# Designing an antibody Fv against human SH3BGRL

A tyrosine in a proline-rich loop was the landmark of this site on the human adapter protein SH3BGRL. On one side of it lay nonpolar side chains and a serine-rich loop, and on the other a helix carrying both acidic and basic residues. All structures and outcomes here were computed, and none was tested experimentally.

Target sequence: VIRVYIASSSGSTAIKKKQQDVLGFLEANKIGFEEKDIAANEENRKWMRENVPENSRPATGYPLPPQIFNESQYRGDYDAFFEARENNAVYAFLGLTAPPGSKEAEVQAKQQA

Starting Fv: VH: EVQLVESGAEVKKPGSSVKVSCKASGGTFSSYAISWVRQAPGQGPEWMGGIIPILGIAKYAPKFQGRVTITADDFAGTVYMELSSLRSEDTAMYYCARDEYWGSGMDVWGKGTTVTVSS VL: QSVLTQPPSVSAAPGQKVTISCSGSSSNIGNNYVSWYQQLPGTAPKLLIYDNNKRPSGIPDRFSGSKSGTSATLGITGLQTGDEANYYCGTWDSSLSAGVVFGGGTKLTVL

Structure prediction before any mutation:
């Protein structure tokens, strides 16, 4: 199950938009996911802090939402998601198999060849 | 290197309010929490509450709920703490401190500012 | 009365070792990260230990932290006269009175 950590109370327009872009993409592609709201639940914030890898943290400060996991395995932040989408590699980024016949499945076949 | 600077010392009368500011210098608050901690003479530190400005999350110690308001101006890099209905036991040194997660380690502290409540 | 209990004072000679205990409950120390602070007279508290047992840059390794069950311990070896200070533990308390809590403090005297 894909888990997306978000902050529902964020006053940042940029964070709100990034969260919507990730969730909207998952919904449009019928990818099952759970939202984990770090503003509503202290345990979600604690867990996110503990499970975003040190080498994936920003140079300063705490990792900001959205943060994307497959179960407990860290996949990346918005920038990583955006990069994957631009390269037709979102399913691989999520640790999922691309649907047969999709552009992503075709791109993966060419790159492996 | 980030430094935190509180506004200047204040002398207040009982029943009034005080608003103390905390400004980041040499950096920004980024994703950190800013906590307000006070310390009365001869006493240990006491957490009043805190805010994570970019996330819009504020928390208050139950003892101060209803009397304290913590806000942020992220553009100015400033956090404010307002304590209302002042009493003599509110006389203390007030600190702002940077924390990554509640109580896990406040790694940057301001020098503190004194609030004195007297008639 | 502090939620976190520390001995009010400890003392030892230069070069010796001391430990300072911090006793709490499952709602605080048991399930949350513990921090330790040194406060020299007339100064703000200074972080010594974060996340139970980690030292910030610039804190010598003669300061150590540990946690077992609902208790945490600060260890100081090779005592110096400059270590004479008040020491506080801190953590999150997730009970109905949720918030950051500090211990009442321990005064370390170096004889």
């Amino acid at each position: 199950v894909i888990r997306v950590y978000i902050a529902s109370s964020s006053g940042s327009t940029a964070i709100k938009k990034k969260q919507q872009d990730v969730l909207g993409f998952l919904e449009a592609n019928k990818i099952g996911f759970e939202e984990k709201d770090i503003a509503a639940n202290e345990e979600n914030r604690k867990w996110m802090r503990e499970n975003v890898p040190e080498n994936s943290r920003p140079a300063t400060g705490y990792p900001l939402p959205p943060q994307i996991f497959n179960e407990s395995q860290y996949r990346g932040d918005y920038d990583a998601f955006f990069e994957a989408r631009e390269n037709n590699a979102v399913y691989a980024f999520l640790g999922l198999t691309a649907p047969p016949g999709s552009k992503e499945a075709e791109v993966q076949a060419k790159q492996q060849a | 290197e980030v430094q935190l600077v509180e506004s200047g010392a204040e002398v207040k009368k009982p029943g009034s309010s005080v608003k103390v500011s905390c400004k980041a210098s040499g950096g920004t608050f980024s994703s950190y929490a800013i906590s307000w901690v006070r310390q009365a003479p001869g006493q240990g530190p006491e957490w009043m509450g805190g805010i994570i400005p970019i996330l819009g999350i504020a928390k208050y110690a139950p003892k101060f709920q209803g009397r304290v308001t913590i806000t942020a101006d992220d553009f100015a890099g400033t956090v404010y703490m307002e304590l209302s209905s002042l009493r003599s036991e509110d006389t203390a040194m007030y600190y702002c401190a940077r924390d990554e997660y509640w109580g896990s380690g406040m790694d940057v502290w301001g020098k503190g500012t004194t609030v004195t409540v007297s008639s | 009365q502090s939620v976190l209990t520390q001995p009010p004072s400890v003392s030892a000679a230069p070069g010796q070792k001391v430990t300072i205990s911090c006793s709490g409950s499952s709602s605080n120390i048991g399930n949350n990260y513990v921090s330790w602070y040194q406060q020299l007279p007339g100064t703000a508290p200074k972080l010594l230990i974060y996340d139970n047992n980690k030292r910030p840059s610039g804190i010598p390794d003669r300061f150590s932290g540990s946690k077992s069950g609902t208790s945490a311990t600060l260890g100081i070896t090779g005592l110096q006269t400059g270590d004479e200070a008040n020491y506080y533990c801190g953590t999150w308390d997730s009970s109905l009175s949720a918030g950051v809590v500090f211990g009442g403090g321990t005064k370390l005297t170096v004889l």

Numbering is sequential along each chain. Binder residues are marked VH or VL, and unmarked residues belong to the target. Each candidate was compared with the parent sequence, the best design up to that point.

## VH tryptophan 102 to tyrosine

Predicted affinity fell with this mutation, and it was dropped. The CDR-H3 tryptophan had donated a hydrogen bond to Glu42 on the charged helix, whereas the tyrosine could not be placed reliably. Tyrosine can also donate a hydrogen bond, so the size or geometry of the indole may have mattered.

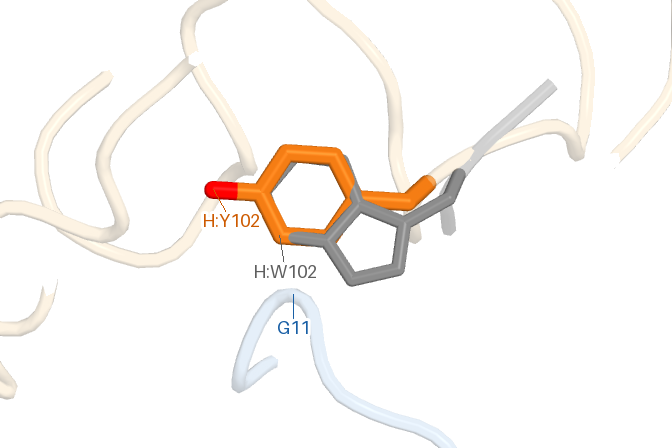
VH tryptophan 102 (gray) to tyrosine (orange) is shown with target Gly11 (blue), the old binder overlaid on the new pose. Throughout, dashed lines are the polar contacts of just the one model drawn; only those that persist from model to model count as bonds in the text.

## VH serine 31 to tyrosine

This candidate came out far behind in the prediction. The CDR-H1 serine had hydrogen-bonded to the Tyr62 backbone and rested against Tyr62 and Leu64. A rigid aromatic ring may not have fitted so close to that loop, though the new pose was too uncertain to confirm this.

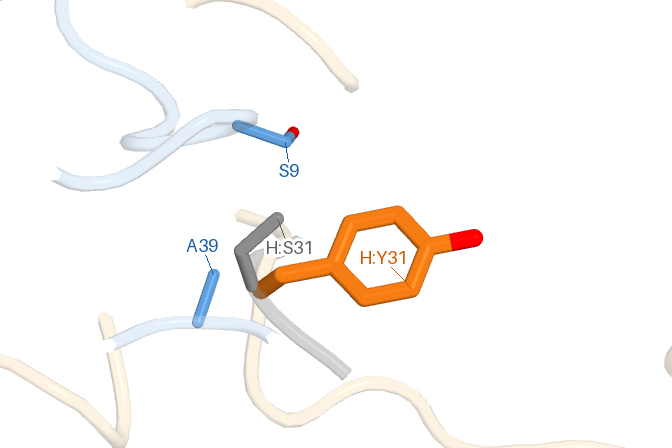
VH serine 31 to tyrosine appears with target Ser9 and Ala39, the old binder superimposed on the new pose.

## VH serine 31 to asparagine, glycine 50 to tryptophan and lysine 59 to asparagine

Together these mutations left predicted affinity about the same and were not kept. VH Asn31 only grazed the Tyr62 loop, and in CDR-H2, VH Trp50 just reached Arg45 while VH Asn59 lost the lysine's contact with Glu42. Elsewhere, new packing of VH Trp102 against Tyr62 may have been offset by the loss of the salt bridge from VH Glu100 to Arg49.

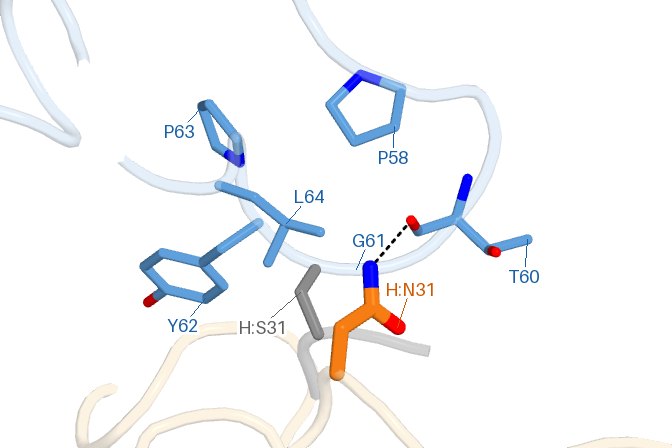
VH serine 31 to asparagine is shown beside the target loop containing Thr60, Gly61, Tyr62 and Leu64.

## VL serine 94 to arginine

The modelled interaction probably got weaker, so the starting design stayed. This CDR-L3 serine had made no consistent contact, and the arginine's placement was uncertain, leaving the result unexplained by contacts.

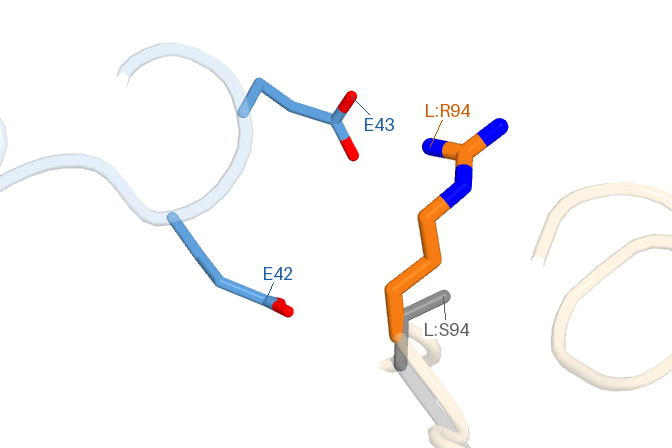
VL serine 94 to arginine is drawn with target Glu42 and Glu43.

## VH glycine 50 to glutamate

Predicted affinity rose slightly, and this candidate became the parent sequence. Where glycine had offered no side chain, glutamate lightly touched Arg45, suggesting a modest charge attraction. VH Trp102 also settled against Tyr62 and VL Trp92 against Glu42, although VH Ser31 lost its hold on Tyr62.

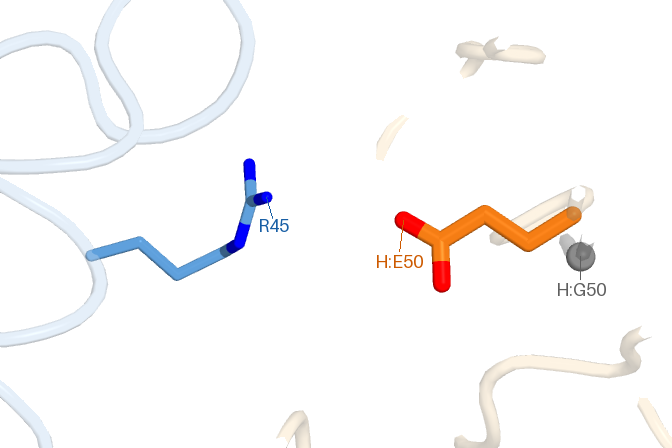
VH glycine 50 to glutamate is shown next to target Arg45.

## VH glutamate 50 to glycine; VL asparagine 32 to aspartate

The pair finished about level in the prediction, and the parent sequence was retained. In CDR-L1, VL Asp32 turned a glancing contact with Lys46 into a salt bridge, while VH Gly50 gave up the touch on Arg45. One small electrostatic benefit may have replaced another.

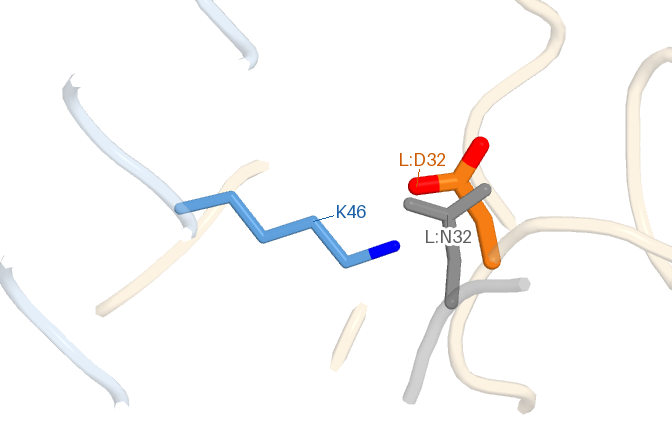
VL asparagine 32 to aspartate appears beside target Lys46.

## VH serine 31 to asparagine, glutamate 50 to tryptophan, lysine 59 to asparagine and glycine 103 to aspartate; VL asparagine 31 to lysine

This combination was expected to enhance affinity, and all five mutations were carried forward. VH Asp103 formed a salt bridge with Arg49 where glycine had made no stable contact. VH Asn31 hydrogen-bonded to the backbone of Thr60 and Tyr62, and VH Trp50 lay against Arg45, which VH Asn59 also brushed. VL Lys31 preserved a hydrogen bond from its backbone to Lys46.

The same residues at VH 31, 50 and 59 had earlier brought no gain, which pointed to VH Asp103, VL Lys31 or their interplay with the rest. The new salt bridge was a plausible cause, but it was not tested alone.

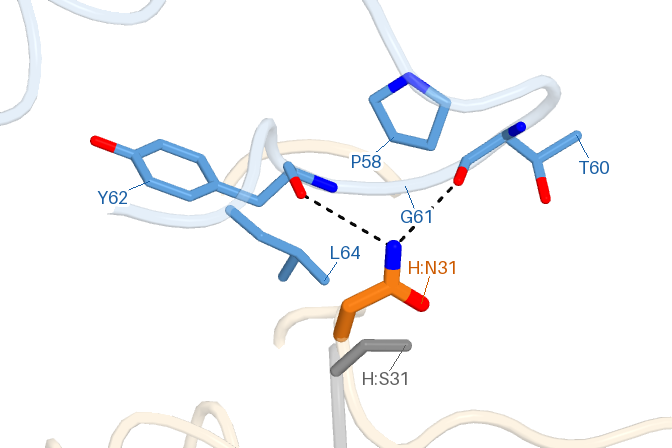
VH serine 31 to asparagine is drawn with target Pro58, Thr60, Gly61, Tyr62 and Leu64.

## VH isoleucine 52 to phenylalanine and asparagine 59 to aspartate; VL lysine 31 to asparagine

Predicted affinity hardly moved, and the candidate was set aside. VH Phe52 reached Tyr62, which the isoleucine had not, but VH Asp59 found no partner and VH Trp50 lost its packing against Arg45. VL Asn31 kept the bond to Lys46, as suits a contact made through the backbone.

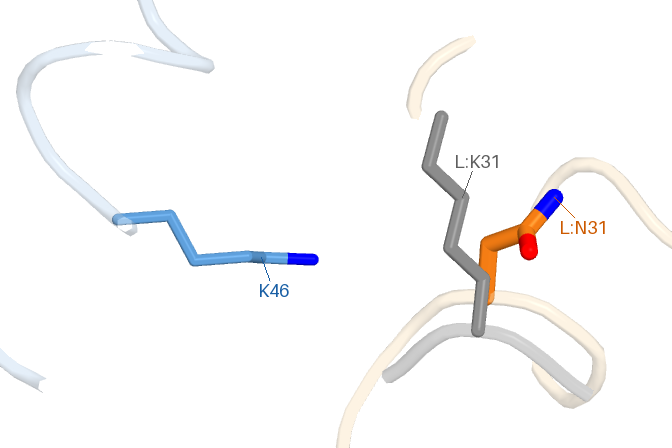
VL lysine 31 to asparagine is shown with target Lys46.

## VH aspartate 103 to tyrosine; VL lysine 31 to asparagine

The modelled interaction got weaker, and neither mutation was kept. VH Tyr103 gave up the salt bridge with Arg49 and merely skimmed Glu42, Arg45 and Lys46. Because VL Asn31 again maintained the backbone bond, losing the negative charge beside these basic residues was the likelier cause.

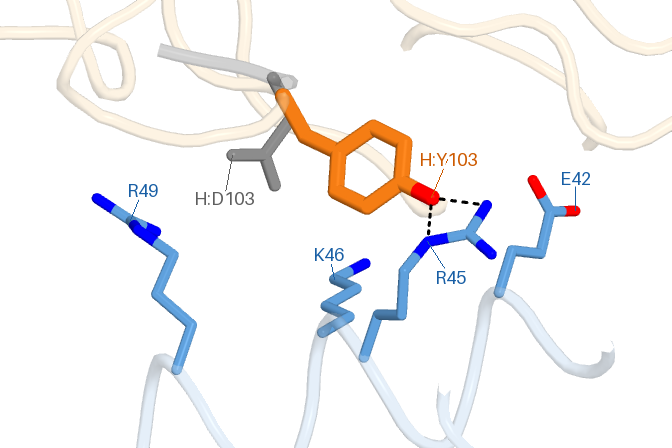
VH aspartate 103 to tyrosine appears among target Glu42, Arg45, Lys46 and Arg49.

## VH asparagine 31 to arginine, serine 35 to histidine and isoleucine 52 to phenylalanine; VL asparagine 32 to histidine

This candidate came out ahead in the prediction and became the parent sequence. VH Arg31 exchanged the asparagine's hydrogen bonds for packing against Pro58 and Leu64, and VH Phe52 added an aromatic contact with Tyr62. VH His35, like the serine, made no steady contact, while VL His32 lost a hydrogen bond to Lys46. Fuller coverage of the loop's nonpolar surface may explain the gain, but no single mutation could be credited.

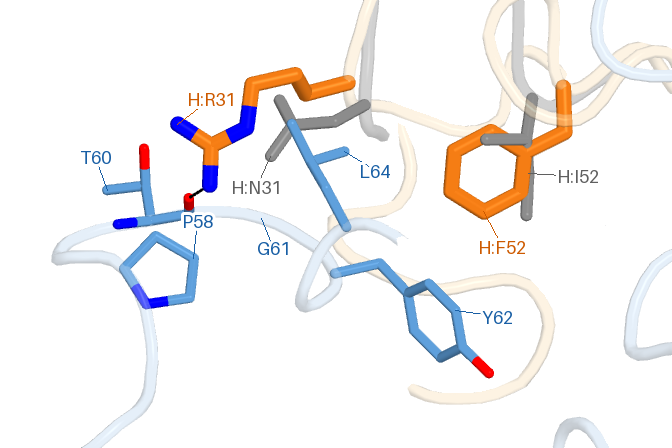
VH asparagine 31 to arginine and isoleucine 52 to phenylalanine are shown with the target loop including Pro58, Tyr62 and Leu64.

## VH threonine 28 to proline

The mutation made no appreciable difference to predicted affinity and was not adopted. Neither residue engaged the target from this CDR-H1 position.

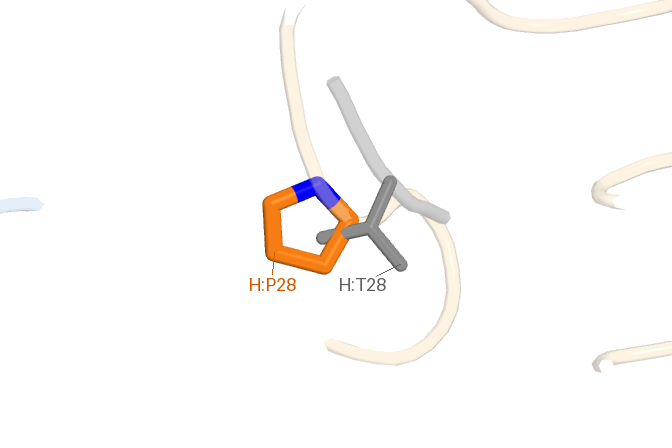
VH threonine 28 to proline is shown with no target residue near enough to draw.

## VH threonine 28 to proline; VL serine 94 to threonine

Predicted affinity was lower for this pair, so the parent sequence stood. VL Ser94 had by now acquired a hydrogen bond to Glu42, which threonine reduced to a faint contact. VL Lys31 also lost its salt bridge with Glu43 and its bond to Lys46. Since the proline alone had been neutral, threonine was the probable cause, perhaps because its extra methyl group displaced the hydroxyl.

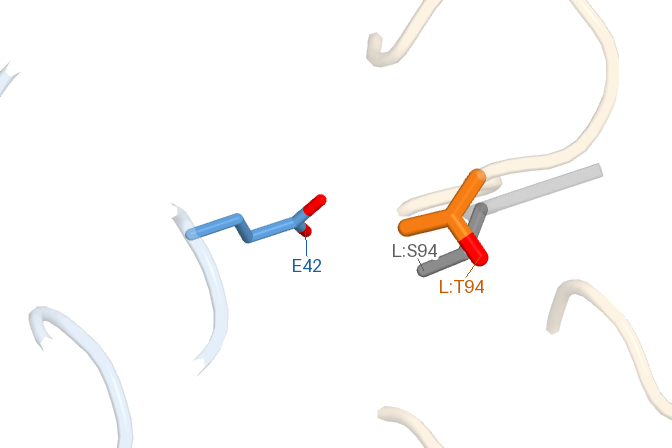
VL serine 94 to threonine is drawn beside target Glu42.

## VH glycine 27 to phenylalanine; VL lysine 31 to asparagine

The modelled interaction was essentially unchanged, and the mutations were left behind. VH Phe27 found no more contact than glycine had. VL Asn31 lost the salt bridge with Glu43 but kept the backbone bond to Lys46, suggesting that this salt bridge contributed little.

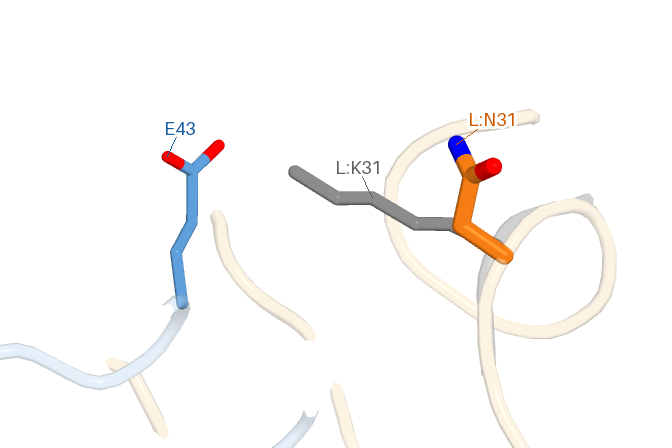
VL lysine 31 to asparagine appears with target Glu43.

## VH proline 53 to threonine and isoleucine 57 to glutamate

Predicted affinity fell sharply, and the candidate was discarded. VH Ile57 had rested against Ala39 and Arg45, with VH Pro53 just touching Gly11. The Fv now took a different pose, in which VH Glu57 hydrogen-bonded to Ser12, Thr13 and the Ala14 backbone, and VH Thr53 made no stable contact. A charge at a packing position, the loss of proline's restraint on CDR-H2, or both could have been responsible.

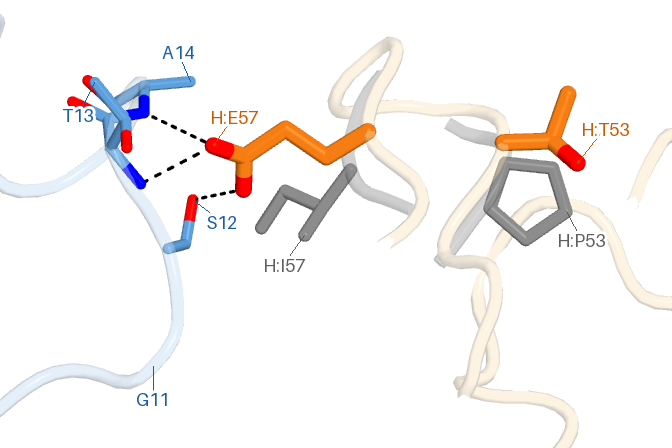
VH isoleucine 57 to glutamate and proline 53 to threonine are shown with target Gly11 through Ala14, the old binder overlaid on the new pose.

## VH asparagine 59 to lysine; VL histidine 32 to asparagine and serine 94 to threonine

These mutations were expected to reduce affinity and were not retained. VH Lys59, replacing an unengaged asparagine, put a positive charge near Arg45, which lost its packing with VH Trp50 and VH Ile57. VL Thr94 again forfeited the hydrogen bond to Glu42. Either effect may have outweighed the bond that VL Asn32 restored to Lys46.

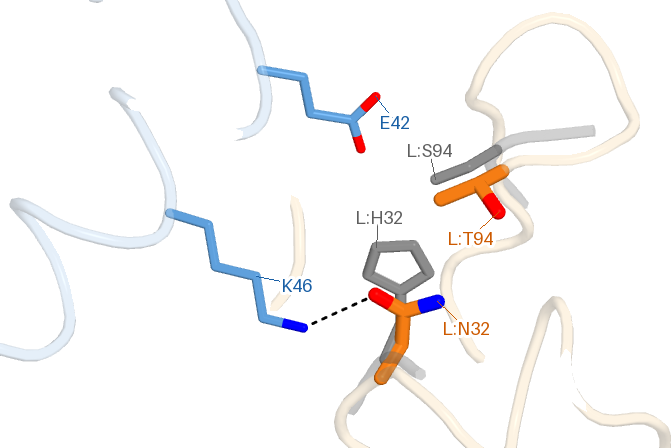
VL histidine 32 to asparagine and serine 94 to threonine are drawn with target Glu42 and Lys46.

## The final design and what the predictions favored

The best design carried VH Arg31, His35, Trp50, Phe52, Asn59 and Asp103, with VL Lys31 and His32. Its predicted affinity was far higher than that of the starting Fv, and its interface was modelled with moderate confidence.

Final Fv: VH: EVQLVESGAEVKKPGSSVKVSCKASGGTFSRYAIHWVRQAPGQGPEWMGWIFPILGIANYAPKFQGRVTITADDFAGTVYMELSSLRSEDTAMYYCARDEYWDSGMDVWGKGTTVTVSS VL: QSVLTQPPSVSAAPGQKVTISCSGSSSNIGKHYVSWYQQLPGTAPKLLIYDNNKRPSGIPDRFSGSKSGTSATLGITGLQTGDEANYYCGTWDSSLSAGVVFGGGTKLTVL

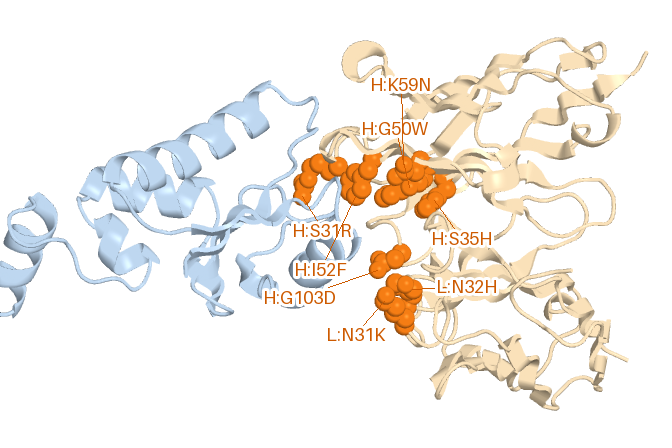
The final complex shows the target in pale blue and the binder in pale orange, with side chains that differ from the start as orange spheres.

Along the charged helix, the predictions favored broad aromatic side chains against the basic residues: VH Trp50 on Arg45, with VH Tyr101 and VH Trp102 spanning from the helix to Tyr62. They also favored acidic partners for Arg49, supplied by VH Asp103 and VL Asp51, and a small hydrogen-bond donor, VL Ser94, facing Glu42.

Around the Tyr62 loop, the favored design used an aromatic ring at VH 52 and a long, flexible arginine at VH 31. Nonpolar side chains at VH 54, 55 and 57 covered the adjoining surface, while the CDR-H2 backbone bonded to Ser9 and Ser10. Several of these residues arrived in groups or were never varied, so their individual worth remained uncertain.

The predictions disfavored tyrosine at VH 31 or VH 102, and probably threonine or arginine at VL 94. On the less direct evidence of combined mutations, they also argued against tyrosine at VH 103, lysine at VH 59 beside Arg45, and replacing VH Pro53 while putting a charge at VH 57.